The target is a YbaB/EbfC family nucleoid-associated protein from Bacillus.

Target sequence: MNESRFEKLRSDVFSYFNNEEFEPIEVTEKELVTLTIDENFQVKNLSIQANTNSFDIYQLEKGLIVAFNKAVQKVADLHGKRLSETILKNRSN

Starting nanobody, numbered sequentially along the chain: QVQLQESGGGLVQAGGSLRLSCAVSGILFGVLMMYWYRQAPGKQRELVAIIDPEGNSAYADSAKGRFTISRDNTKNTVYLQMDNLKPEDTAVYYCNALGRRGEYWGQGTQVTVSS

All structures and binding effects described here were computed, and none was measured.

Round one changed the binder's aspartate 52 to tyrosine in CDR2 and arginine 100 to valine in CDR3. Asp52 lay against target Ser84 and Ile87, while Arg100 paired with target Glu39 and hydrogen-bonded to Asn40 and the backbone of Phe17 and Glu20. What the pair did to predicted binding was reduce it sharply. No reliable complex emerged, and either substitution could have been responsible.

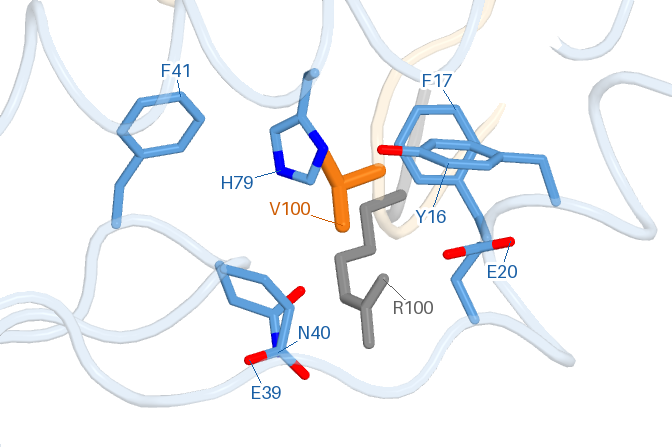
Arginine 100 to valine near target Phe17, Glu39 and Asn40, with the old side chain gray, the new orange and target residues blue. In every panel, a dashed line is a polar contact in that particular model; the text counts only contacts that most of the models share.

Round two changed glycine 30 to serine in CDR1 and leucine 98 to isoleucine in CDR3. Gly30 had no consistent partner; Leu98 touched target Val13, Phe14 and Phe17. Basically, the pair pushed predicted binding upward and became the template for further substitutions. Ser30 grazed target Ala76, and Ile98 added target Arg10 to leucine's contacts. Isoleucine's branching may have suited that helical surface, though the two effects were not separated.

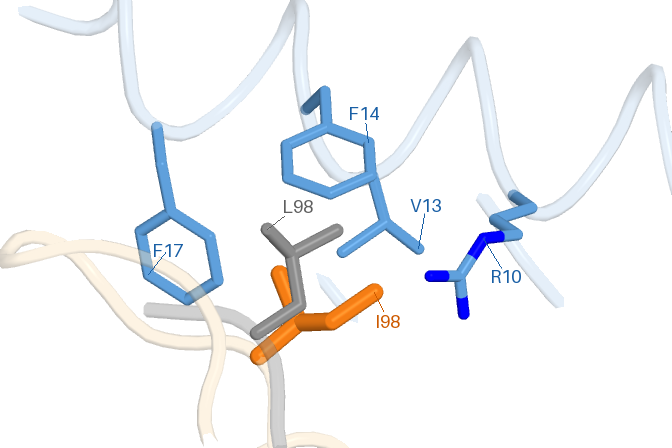
Leucine 98 to isoleucine beside target Arg10, Val13, Phe14 and Phe17.

Round three returned isoleucine 98 to leucine on that patch and changed arginine 100 to lysine beside target Phe17, Glu20 and Asn40. The combination probably left the binder holding less tightly, by prediction, and was dropped. Leu98 lost target Arg10 and Phe17, and Lys100 lost the bond to target Glu20; either might have mattered.

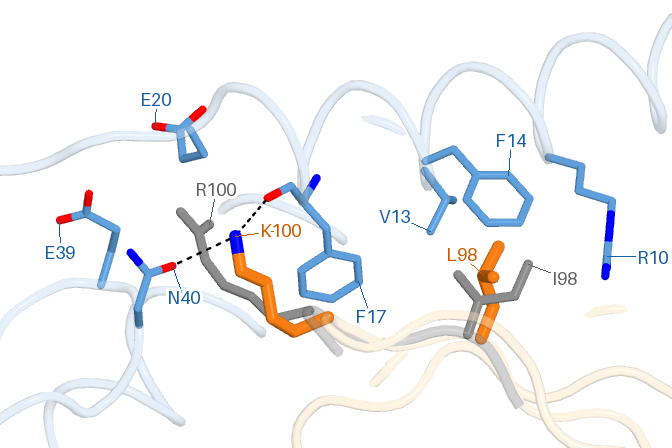
Isoleucine 98 to leucine and arginine 100 to lysine near target Phe14, Phe17 and Asn40.

Round four tried arginine 100 to lysine alone, starting from the same contacts. Introducing it gave essentially no shift in predicted binding, and the template kept arginine. Lysine preserved the bonds to target Asn40 and the Phe17 backbone, suggesting that the Glu20 bond was dispensable and that Leu98 had caused the previous decline.

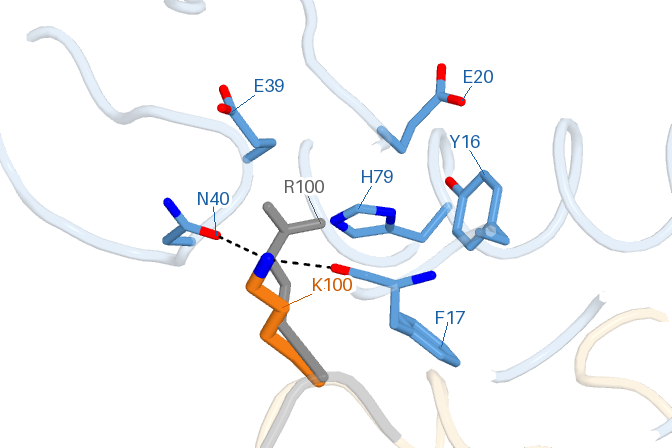
Arginine 100 to lysine beside target Phe17, Glu20 and Asn40.

Round five changed isoleucine 98 to tryptophan, where the binder met target Arg10, Val13, Phe14 and Phe17. The predicted consequence for complex formation was a large loss. The variant could not be placed with confidence, probably because an indole was too bulky to fit against the helix.

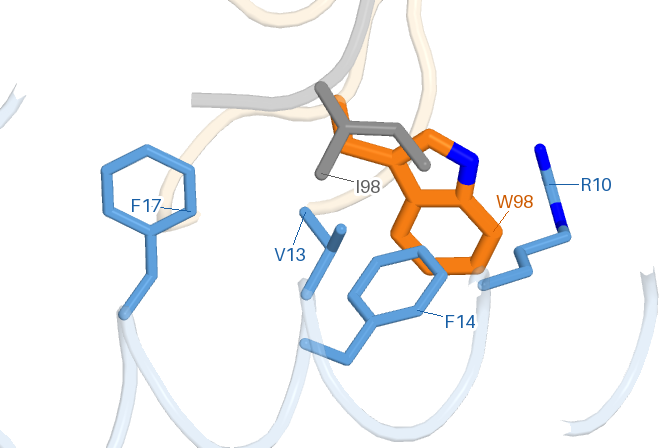
Isoleucine 98 to tryptophan, overlaid on the template's pose near target Val13, Phe14 and Phe17.

Round six changed valine 31 to glutamine in CDR1, where valine touched target Ala76 and His79. Predicted binding went up, and this became the template. Gln31 contacted target Phe41 and Ala76, binder Leu28 reached Ala76 too, and binder Ser30 gained hydrogen bonds to target Gln73 and the Asp77 backbone. The longer side chain seemed to seat the whole loop better.

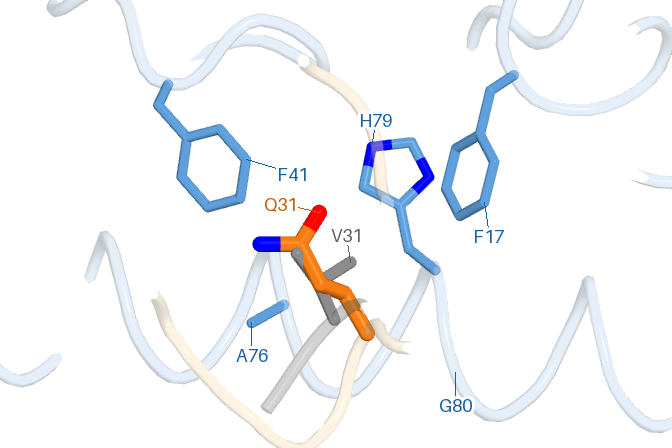
Valine 31 to glutamine among target Phe41, Ala76 and His79.

Round seven changed isoleucine 50 to asparagine and serine 57 to lysine in CDR2. Ile50 rested on target Phe6, and Ser57 brushed target Leu88. What these did to modelled binding was weaken it greatly, leaving no dependable pose. A polar amide would poorly replace hydrocarbon against an aromatic ring, but the lysine may also have contributed.

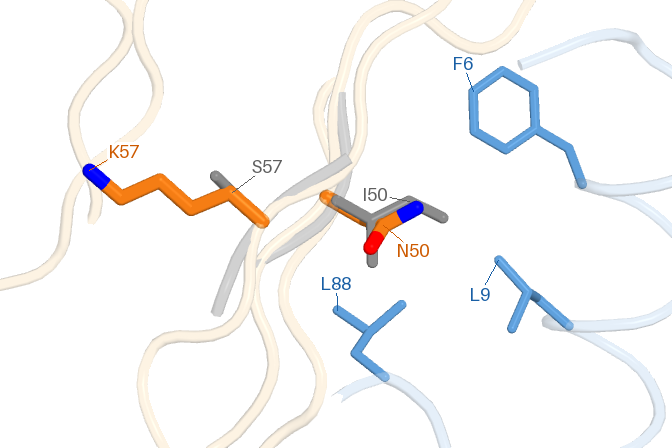
Isoleucine 50 to asparagine and serine 57 to lysine, overlaid on the template's pose near target Phe6, Leu9 and Leu88.

Round eight changed glutamine 31 to threonine, against target Phe41 and Ala76. This pushed predicted binding far downward. Thr31 kept both partners, but the neighboring Leu28 and Ser30 contacts that had arrived with glutamine disappeared. Short and branched like valine, threonine apparently failed to support that loop arrangement.

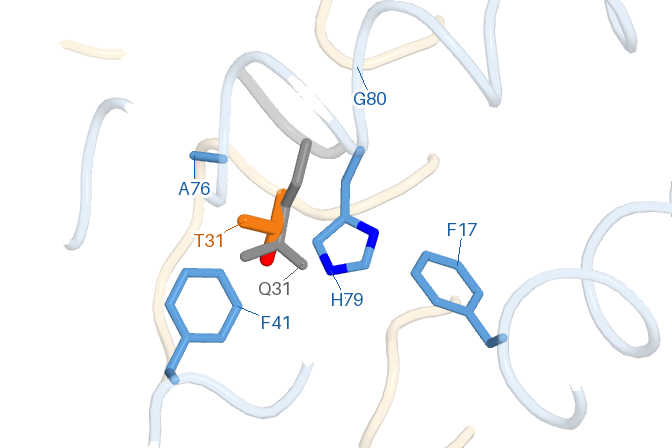
Glutamine 31 to threonine among target Phe41, Ala76 and His79.

Round nine changed methionine 33 to glutamate in CDR1, where methionine lay against target Val13 and Leu83. The binder was expected to hold far less tightly. No convincing complex formed, plausibly because burying a carboxylate between hydrophobic side chains is costly.

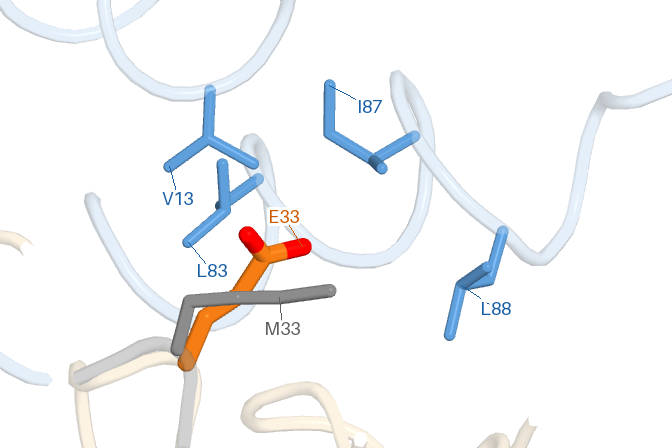
Methionine 33 to glutamate, overlaid on the template's pose near target Val13 and Leu83.

Round ten changed glutamate 54 to proline in CDR2. Glu54 made a salt bridge with target Lys89 and a backbone hydrogen bond to target Ser84. Introducing proline brought a decline in predicted binding. It still touched Ser84 but lost both polar interactions, likely because it has neither a charge nor a backbone NH.

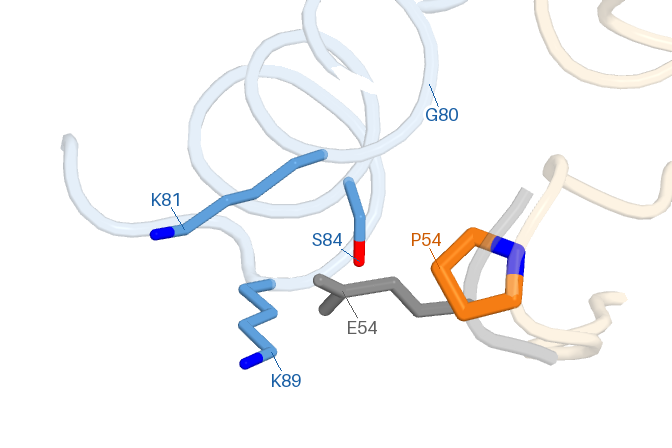
Glutamate 54 to proline beside target Ser84 and Lys89.

Round eleven changed asparagine 56 to leucine in CDR2, where asparagine touched target Leu88. The computed consequence was a large loss of binding. Leucine added target Ser84 and Ile87, yet binder Ser30 lost its hold on target Asp77. The extra packing may have shifted the binder at CDR1's expense.

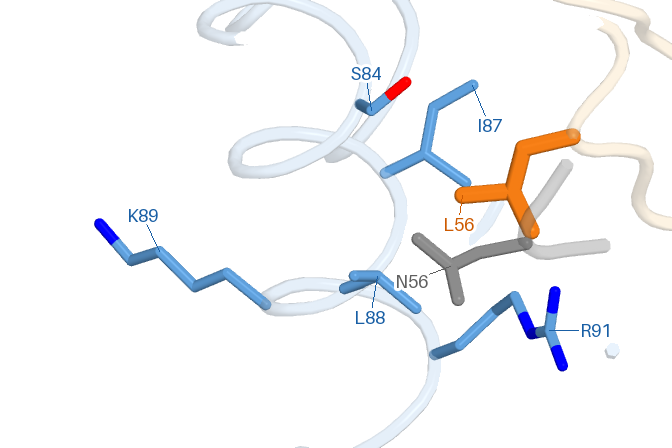
Asparagine 56 to leucine beside target Ser84, Ile87 and Leu88.

Round twelve changed glycine 99 to leucine in CDR3, where glycine only skimmed target Phe17. Predicted binding went down steeply, with no trustworthy pose. So slight a contact explained little; perhaps the loop needed glycine's small size or backbone freedom.

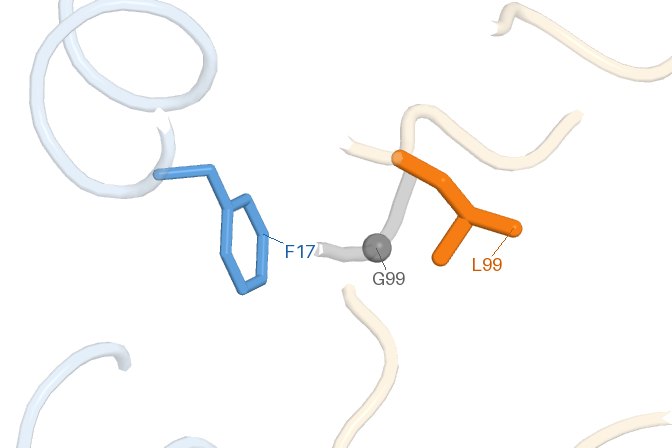
Glycine 99 to leucine, overlaid on the template's pose near target Phe17.

Round thirteen changed serine 30 to isoleucine, where serine hydrogen-bonded to target Gln73 and Asp77. What this did to predicted binding was cut it severely. Ile30 touched target Ala76 instead, while binder Leu28 and Gln31 lost that contact. A small hydroxyl side chain apparently suited this polar stretch of helix better.

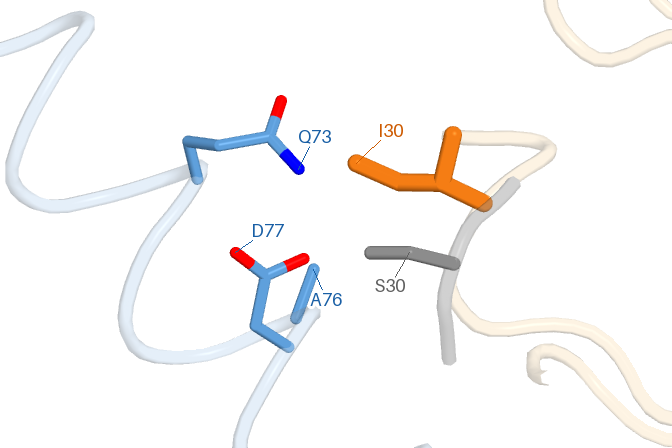
Serine 30 to isoleucine beside target Gln73, Ala76 and Asp77.

Round fourteen changed proline 53 to leucine in CDR2, where the ring sat on target Gly80 and Leu83. This drove computed binding sharply downward. Leu53 added target His79, but binder Leu28 lost target Val72 and Ala76, and binder Ser30 lost target Gln73. Again, added bulk in CDR2 seemed to unseat CDR1.

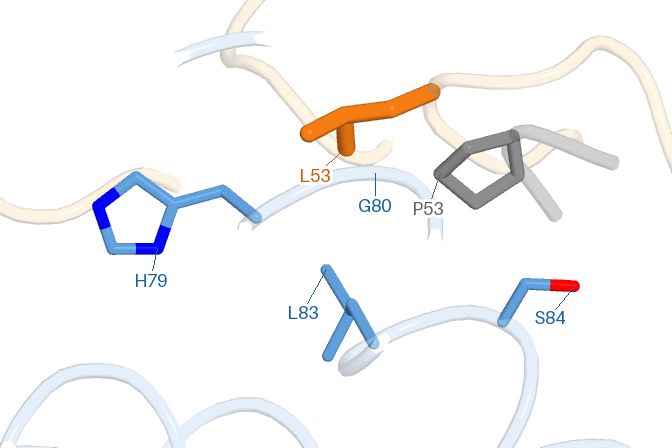
Proline 53 to leucine beside target His79, Gly80 and Leu83.

Round fifteen changed tyrosine 59 to histidine in CDR2, where the backbone hydrogen-bonded to that of target Met1. The binder was predicted to hold about as tightly, and the template kept tyrosine. The bond persisted, presumably because it involved neither side chain.

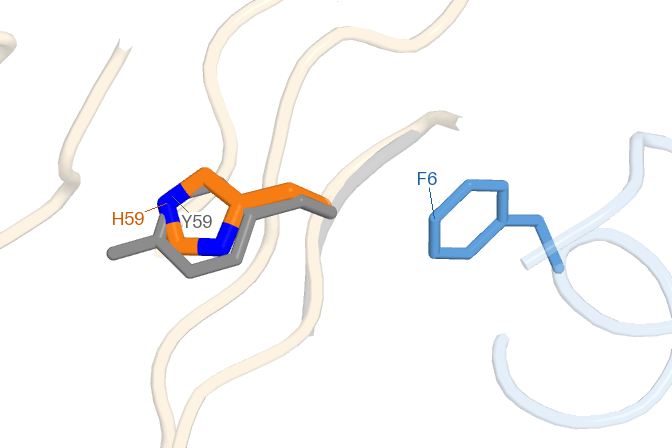
Tyrosine 59 to histidine near target Phe6.

Round sixteen changed arginine 100 to methionine. Arginine lay against target Phe17 and Phe41, bonding to Asn40 and the Phe17 and Glu20 backbone. Introducing methionine produced a steep decline in predicted binding. No credible complex remained, suggesting that length could not replace a charged hydrogen-bond donor.

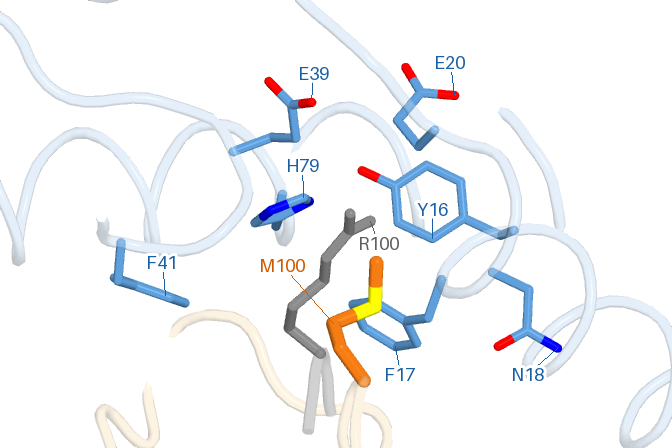
Arginine 100 to methionine, overlaid on the template's pose near target Phe17, Glu20 and Phe41.

Round seventeen changed arginine 100 to lysine, starting from those same contacts in the template carrying Gln31. Predicted binding went up, and the substitution was kept. Lys100 bonded to target Asn40 and the Phe17 backbone while resting against Phe17, Asn40 and Phe41. Since lysine had been neutral in round four, its benefit seemed to depend on Gln31, though the contacts did not clearly show why.

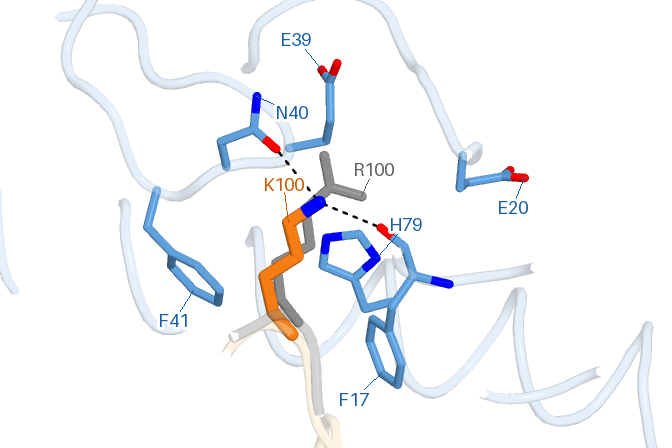
Arginine 100 to lysine among target Phe17, Asn40 and Phe41.

That variant was the best overall, carrying Ser30, Gln31, Ile98 and Lys100, and was predicted to bind far better than the starting nanobody.

Final sequence: QVQLQESGGGLVQAGGSLRLSCAVSGILFSQLMMYWYRQAPGKQRELVAIIDPEGNSAYADSAKGRFTISRDNTKNTVYLQMDNLKPEDTAVYYCNAIGKRGEYWGQGTQVTVSS

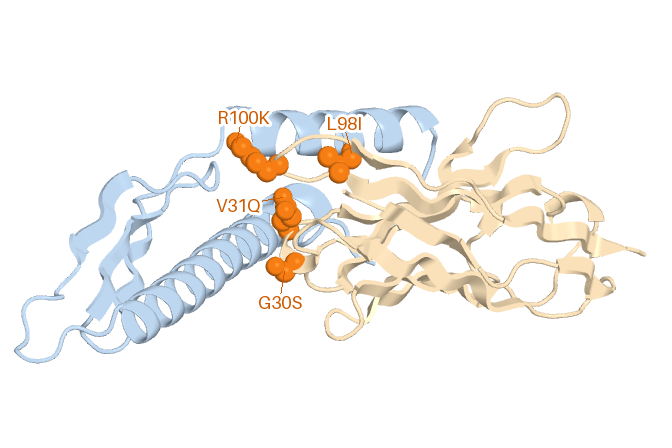
The final complex, with the target pale blue, the binder pale orange and the substituted side chains as orange spheres.

The predictions favored moderately sized hydrophobic side chains against the target's helices: binder Ile98 on target Val13, Phe14 and Phe17, Met33 on target Val13 and Leu83, and probably Ile50 on target Phe6. Around these they favored a small hydroxyl at binder position 30 for target Gln73 and Asp77, glutamine at 31, glutamate over proline at 54, and a positively charged donor at 100, preferably lysine alongside Gln31. They disfavored a negative charge at 33, a large aromatic at 98, hydrophobic replacements at 30 or 100, and leucine at 53, 56 or 99. Extra local contacts brought no predicted benefit when CDR1 lost its hydrogen bonds in exchange.